# Antibody Fv substitutions against an Afipia DUF982 domain-containing protein

Target sequence: MPWNSRFIKPIVPAKGRPIATLKDALDYISALPPSEQSAITQEIADAVEMAARGSGPLRPTEACMVRLVHGPIAIADEAPAEQPVTVRRGRPS

Starting Fv, numbered sequentially along each chain: VH: QVQLVQSGAEVKKPGASVKLSCKASGYTSVFVFINWVRQAPGQGLEWIGRIFAFSGKTSYAQKFQGRATLTADESTSTAYMELSSLRSEDTAVYFCARSDIHPRYAYLLYWGQGTLVTVSS VL: DIQMTQSPSSLSASVGDRVTITCRASQSIGSFLNWYQQKPGKAPKLLIYAASRLQSGVPSRFSGSGSGTDFTLTISSLQPEDFATYYCQQSKSTPSTFGQGTKVEIK

Predicted complex (target, then binder):
Amino acid sequence: MPWNSRFIKPIVPAKGRPIATLKDALDYISALPPSEQSAITQEIADAVEMAARGSGPLRPTEACMVRLVHGPIAIADEAPAEQPVTVRRGRPS
Amino acid sequence: QVQLVQSGAEVKKPGASVKLSCKASGYTSVFVFINWVRQAPGQGLEWIGRIFAFSGKTSYAQKFQGRATLTADESTSTAYMELSSLRSEDTAVYFCARSDIHPRYAYLLYWGQGTLVTVSS
Amino acid sequence: DIQMTQSPSSLSASVGDRVTITCRASQSIGSFLNWYQQKPGKAPKLLIYAASRLQSGVPSRFSGSGSGTDFTLTISSLQPEDFATYYCQQSKSTPSTFGQGTKVEIK
Repeated sequence: MPWNSRFIKPIVPAKGRPIATLKDALDYISALPPSEQSAITQEIADAVEMAARGSGPLRPTEACMVRLVHGPIAIADEAPAEQPVTVRRGRPS
Repeated sequence: QVQLVQSGAEVKKPGASVKLSCKASGYTSVFVFINWVRQAPGQGLEWIGRIFAFSGKTSYAQKFQGRATLTADESTSTAYMELSSLRSEDTAVYFCARSDIHPRYAYLLYWGQGTLVTVSS
Repeated sequence: DIQMTQSPSSLSASVGDRVTITCRASQSIGSFLNWYQQKPGKAPKLLIYAASRLQSGVPSRFSGSGSGTDFTLTISSLQPEDFATYYCQQSKSTPSTFGQGTKVEIK
């Protein structure tokens, strides 16, 4: 699947641009501050890359990204209270 | 509230295998990692591996690569760990623990009660 | 693999004491450092995540600090229920690894 493959519905984070494609999904993960990138975020990034190469399923990956962005309590929003809104380059593997 | 309930104690001989289970109840989700951690008597905590419950993808500590096998059955919300070629130093309490998909908060919040595995001749 | 070294391995303290436990990573882990409390015969309990964030329901006398390689767990005024073994854990890289533990005992 190409990187421009679209989600059924754009995922809208509390801050930042809507996540409408697999490319947007990887960009979101990669833009997380280095202090927020871990082995777990790398597993999710790998799932996005697999879907983009046609080696993984698009719809399950979309559902995974919904969980990552929105979580049980919109977990991504919880952390920004301690970090200013600044662009920091993440490290995809 | 999430609860992880593990299978009962096991007694095994060297060279055998054991398969432990970890059933999630309460609020459950397949978008989590189930981690396995063991603790030998009087010793510290040792991470064995984790499984992404959604995809079935696994990761292992090098020490357990080739001996440990993690699986998950999403229909029953149950994760399994099989450890083969058991040795006396594998005697330990084996815990399962859950971490959610959270790029900033990769932590083990929910723990099972632990399963004692005793390996003796 | 990232080695986590805790110190001290054990300590004796009295109720009311300020207790400090350190954890050092063999390479930078950012803030992917968690602290757990474990009592005999029980599963570990999460106290601190992301180096400094207090888990819900954990008393405010517990605090965590540090980033990169050097981390500290502090108990500002030790209570009777705090006598336990404490572990740090890095979740930056696979395999995840724990410190060796710090046993806090009654003086």

All effects on binding, like the structures behind them, were computed rather than measured.

## Heavy F31L/I101Y

Heavy F31L/I101Y weakened the modelled interaction. F31 in CDR-H1 and I101 in CDR-H3 had both rested against target C64 and R67. The mutant could not be placed reliably, but shrinking one side chain and enlarging the other may have spoiled their shared fit.

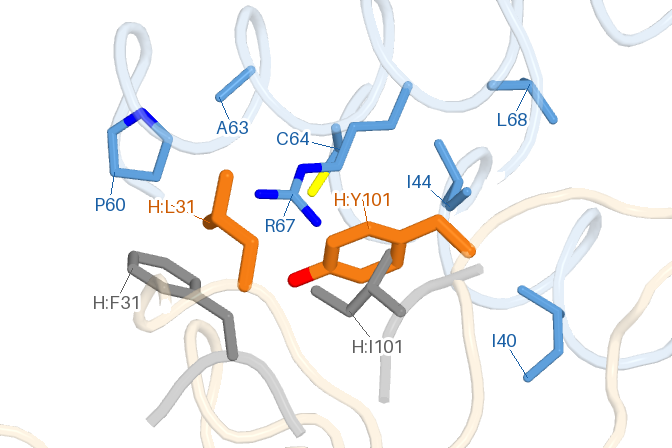
Heavy F31L/I101Y near target A63, C64 and R67, with old side chains gray, new ones orange and target residues blue. Only one of the repeated predictions is pictured each time, with dashes for its possible hydrogen bonds; only those that persist from model to model count as bonds in the text.

## Heavy Y105R and light Y49L

Predicted affinity was far lower with heavy Y105R and light Y49L, and the binding mode became uncertain. Heavy Y105 had only grazed target E78, and light Y49, in the framework, had no lasting contact, so direct contacts did not explain the loss.

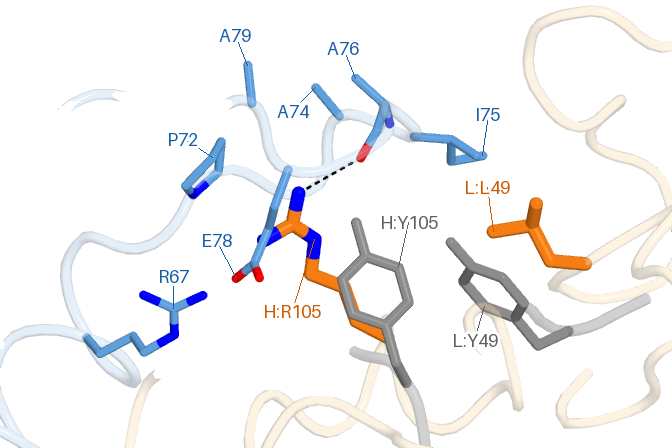
Heavy Y105R and light Y49L near target R67, P72 and E78.

## Light S93D

Light S93D left predicted affinity about the same. Although the Fv moved somewhat, aspartate at this CDR-L3 position only brushed target A39, as serine had.

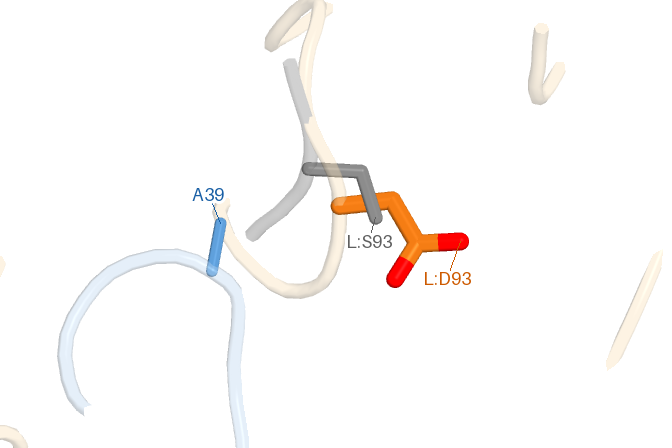
Light S93D beside target A39.

## Heavy R50G/R98E

Heavy R50G/R98E was predicted to destabilize the complex, and gave no dependable model. Glycine could not replace the salt bridge from CDR-H2 R50 to target E43, a plausible cost. R98 had no persistent contact, though its charge reversal could also have mattered.

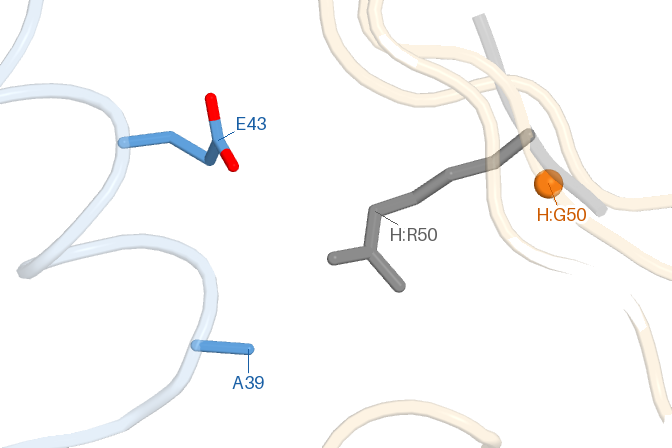
Heavy R50G near target A39 and E43.

## Heavy D100T/Y105Q

The modelled interaction became much weaker with heavy D100T/Y105Q. In CDR-H3, D100 had formed a salt bridge with target R67, while Y105 skimmed E78. The mutant's placement was unresolved, but losing the charge that paired with R67 may have contributed.

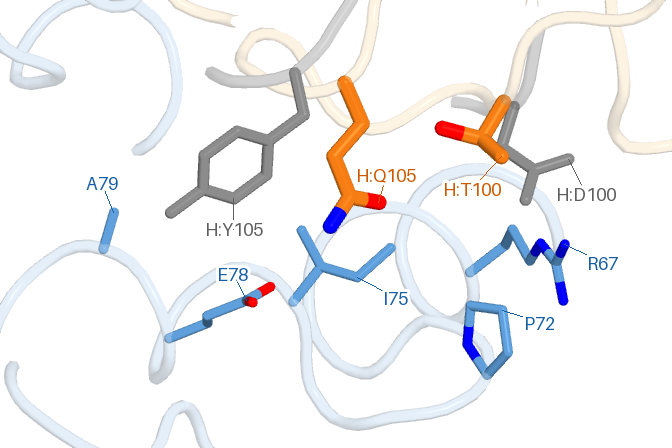
Heavy D100T/Y105Q, overlaid on the earlier design's pose, near target R67, P72 and E78.

## Heavy S55T

Heavy S55T raised predicted affinity and became the best design so far. Neither residue at this CDR-H2 position held a contact, so the added methyl group probably acted indirectly. The Fv resettled, with heavy F31 reaching target V87 and heavy H102 lying against target L68 and hydrogen-bonding to its backbone.

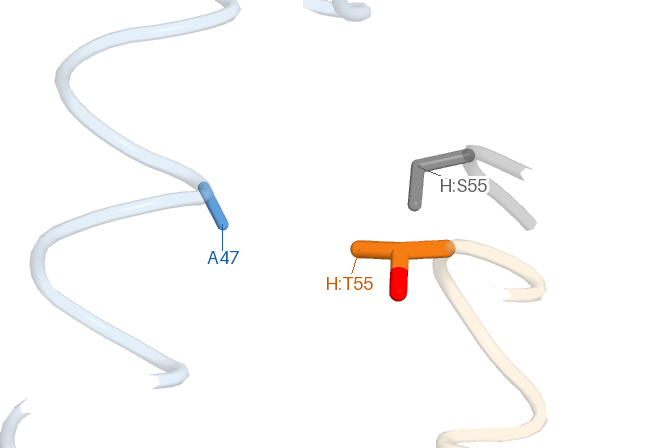
Heavy S55T near target A47.

## Heavy R104S

Added to the S55T design, heavy R104S made little predicted difference and was not kept. The CDR-H3 arginine was by now only glancing off target E36, so serine had little to lose. Heavy F54 gained target A47 and C64, while heavy F31 left V87.

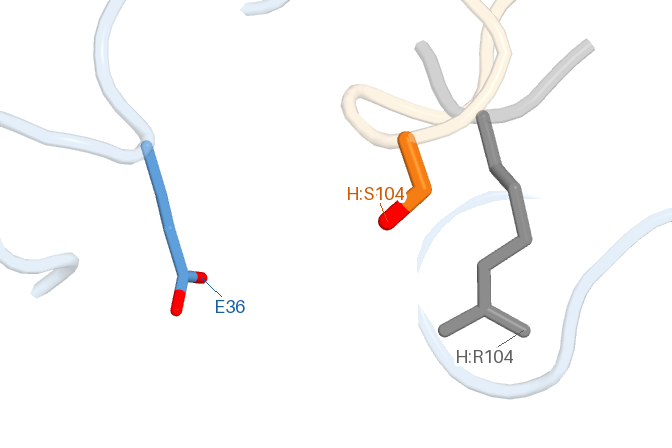
Heavy R104S beside target E36.

## Heavy D100V

Heavy D100V was predicted to destabilize the complex severely. The aspartate had paired with target R67 and leaned against P72. No trustworthy model emerged, but valine cannot form that salt bridge, which this arrangement of CDR-H3 seemed to need.

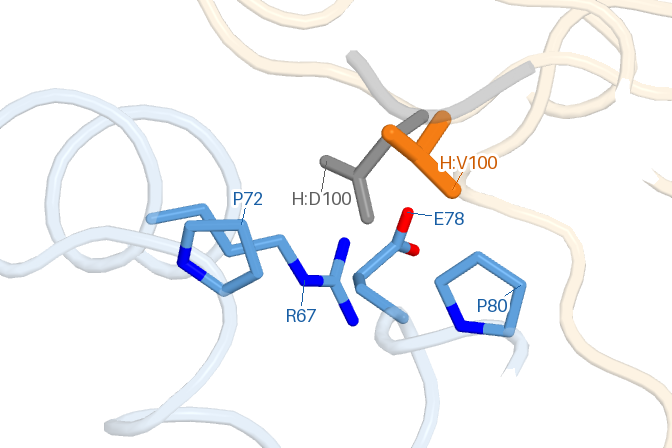
Heavy D100V near target R67 and P72.

## Heavy S59N and light K92S

Combining heavy S59N with light K92S sharply lowered predicted affinity and left the docking uncertain. Heavy S59 had hydrogen-bonded to target E43, and light K92 to the backbone of target P34, Q37 and A39. Asparagine may have fitted poorly, or serine may have lacked lysine's reach.

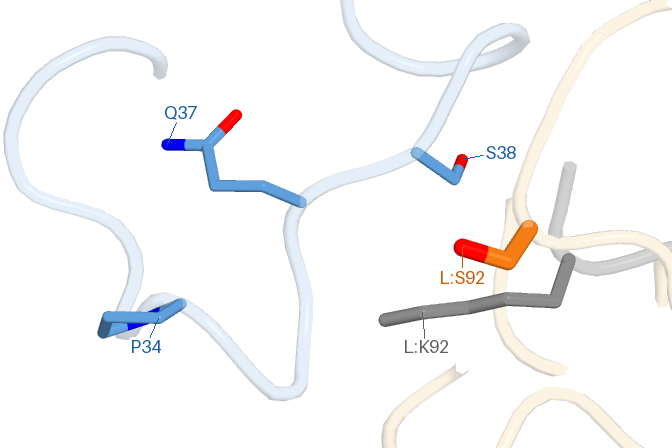
Light K92S near target P34, Q37 and S38.

## Heavy S29L/F33W

With heavy S29L/F33W in CDR-H1, the modelled interaction got weaker. Position 29 stayed out of contact. Tryptophan kept phenylalanine's contacts with target I40 and E43, reached I44 and hydrogen-bonded to E43. However, the Fv shifted and heavy K57 lost its salt bridge to E43, suggesting that the larger ring disturbed its neighbors.

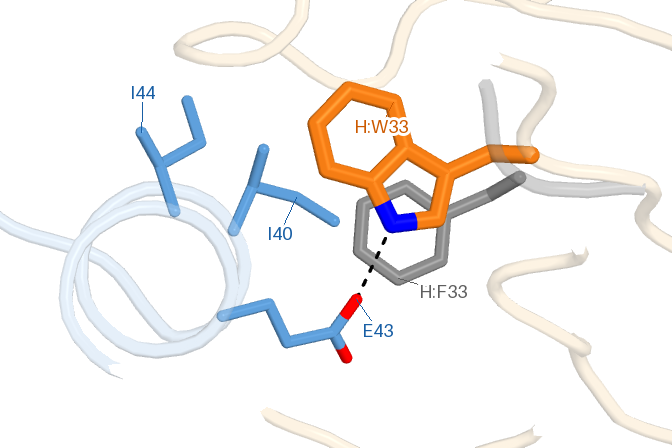
Heavy F33W near target I40, E43 and I44, with the old binder overlaid on the new pose.

## Heavy D100E and light T94L

Heavy D100E with light T94L lowered predicted affinity. Leucine sat more fully against target A39 than threonine had. Glutamate kept the charge and the contact with target P72, but not the R67 salt bridge, perhaps because it was too long. Heavy H102 also lost target L68.

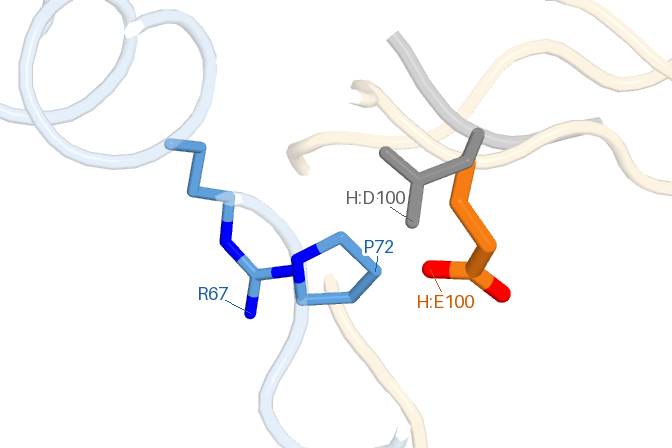
Heavy D100E near target R67 and P72.

## Heavy Y27G/R50V

The complex was predicted to be less stable with heavy Y27G/R50V. Y27 in CDR-H1 had lain along target P84 and V85, bonding to the V85 backbone, and R50 had paired with target E43. Neither replacement held a contact, so either loss could have been responsible.

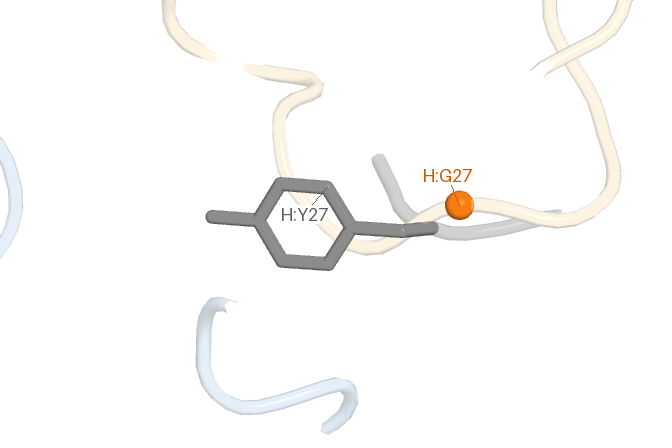
Heavy Y27G, with the old binder overlaid on the new pose and no target residue close enough to draw.

## Light Q55H/S56H

Light Q55H/S56H in CDR-L2 had no clear effect on predicted affinity. H55 gained contact with target E78, and H56 grazed it where serine had grazed D77 and A79. Elsewhere, heavy-chain gains and losses may have cancelled out.

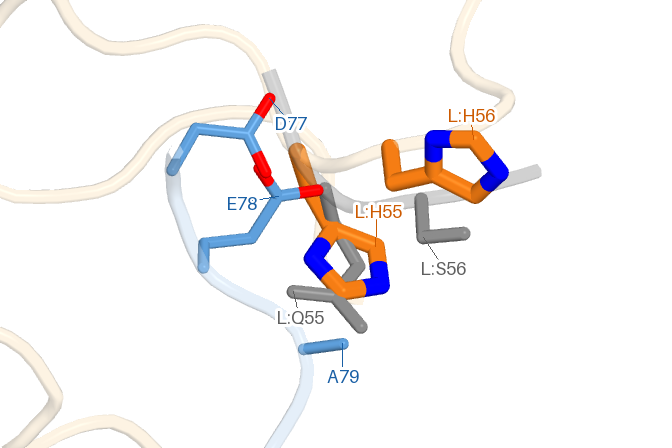
Light Q55H/S56H near target D77, E78 and A79.

## Heavy D100V/P103G

Heavy D100V/P103G made the modelled interaction much stronger and, together with S55T, became the best design so far. The Fv adopted a different pose. V100 gave up the salt bridge to target R67 but stayed against P72. P103 had nestled against target I40, T41 and L68, whereas glycine formed a backbone-to-backbone hydrogen bond with R67.

Unlike proline, glycine has a backbone NH and bends freely, which may have let CDR-H3 grip R67 in a new way. D100V alone had been strongly unfavorable, so P103G changed its outcome, though P103G was never tested alone.

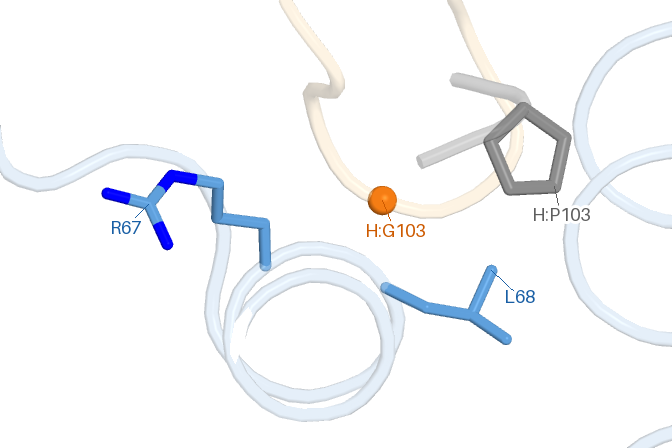
Heavy P103G near target R67 and L68, with the old binder overlaid on the new pose.

## Heavy V32D/R104S

Predicted affinity rose with heavy V32D/R104S, making this mutant the best design so far. In CDR-H1, D32 lightly touched target R67 where valine had brushed C64. S104 replaced arginine's salt bridge to target E36 with a hydrogen bond to its backbone, and kept the backbone bond to S38.

Heavy R98, V100 and Y110 also engaged target D77, through a salt bridge, packing and a backbone hydrogen bond respectively, which may explain the gain. R104S had been neutral in the earlier pose, but neither substitution was isolated in this one.

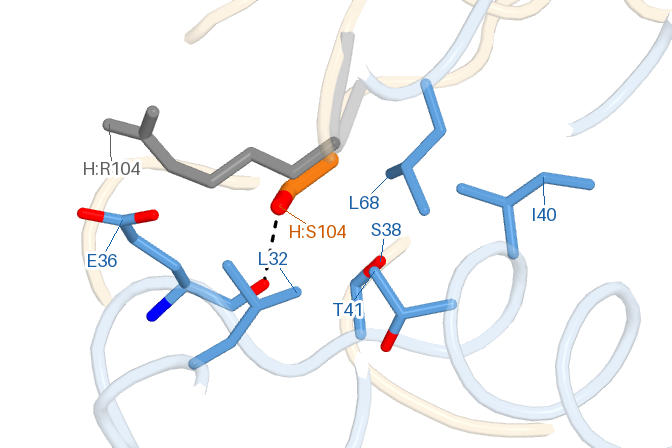
Heavy R104S near target E36 and S38.

## Heavy V30L

The modelled interaction was essentially unchanged by heavy V30L. The longer CDR-H1 side chain exchanged target A76 for R67 and D77, while heavy V100 and Y110 stopped packing against D77, apparently an even trade.

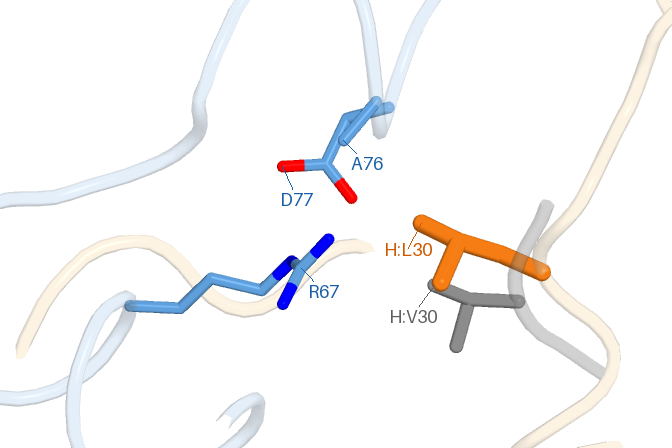
Heavy V30L near target R67, A76 and D77.

## Heavy Y27M/G103S

Heavy Y27M/G103S was predicted to leave stability about the same. Methionine lost tyrosine's contacts with target A79 and P80, suggesting they were dispensable. Serine preserved the backbone bond to target R67, so glycine itself did not appear essential.

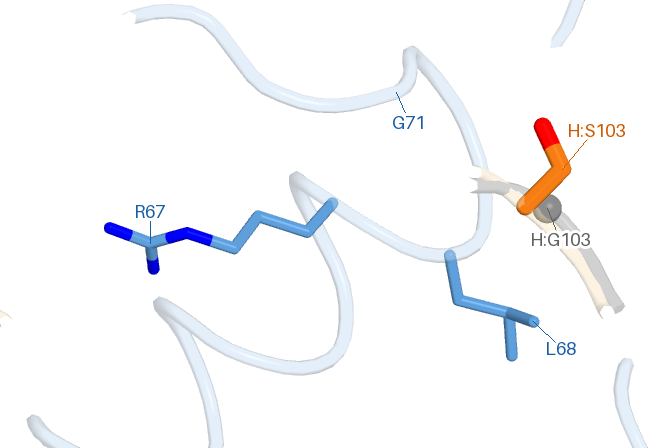
Heavy G103S near target R67, L68 and G71.

## Heavy V30T/I101V

Predicted affinity held roughly level with heavy V30T/I101V. T30 made only faint contacts around target A76. The shorter V101 retained target I40 and R67 but lost I44 and C64, and heavy F33 picked up C64, possibly compensating.

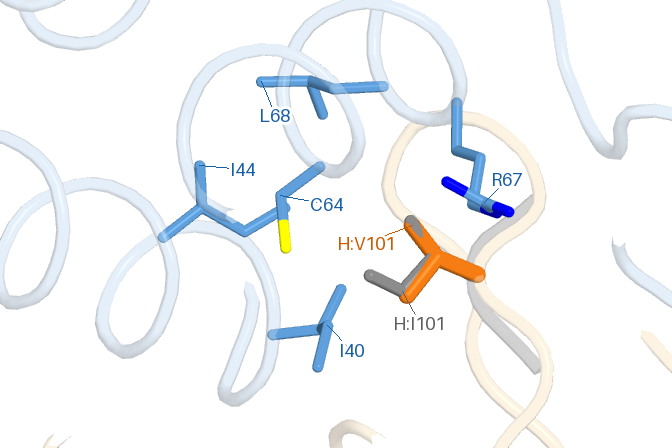
Heavy V30T/I101V, showing position 101 near target I40, I44, C64 and R67.

## The final design and what the target wants

The best design overall carried heavy V32D, S55T, D100V, P103G and R104S, with far higher predicted affinity than the start and a confidently modelled interface.

Final Fv: VH: QVQLVQSGAEVKKPGASVKLSCKASGYTSVFDFINWVRQAPGQGLEWIGRIFAFTGKTSYAQKFQGRATLTADESTSTAYMELSSLRSEDTAVYFCARSVIHGSYAYLLYWGQGTLVTVSS VL: DIQMTQSPSSLSASVGDRVTITCRASQSIGSFLNWYQQKPGKAPKLLIYAASRLQSGVPSRFSGSGSGTDFTLTISSLQPEDFATYYCQQSKSTPSTFGQGTKVEIK

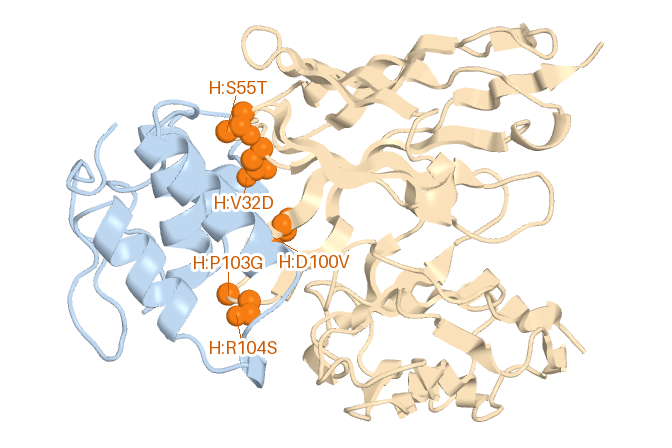
The final complex, with the target pale blue, the binder pale orange and side chains that differ from the start as orange spheres.

The predictions favor hydrophobic cover for the target's helices: aromatics at heavy 33, 52 and 54 over I40, A47, C64 and P60, and isoleucine or valine at heavy 101 against I40 and R67. Threonine was preferred to serine at heavy 55 and ended up against target M50.

The target's acidic residues called for positive or hydrogen-bonding partners: heavy R50, K57 and S59 at E43, and heavy R98 at D77. Light F32 and K92 held the target stretch from P34 to A39, through packing and hydrogen bonds to its backbone.

In CDR-H3, the models favored valine at heavy 100 together with glycine or serine at 103, whose backbone bonded to target R67. Serine served at heavy 104 beside target E36.

The predictions argue against replacing heavy D100 while P103 remains. Mutants that removed heavy R50 or Y105, enlarged heavy F33 or I101, or replaced heavy S59 and light K92 also fared worse, although each carried paired substitutions, leaving the individual causes uncertain.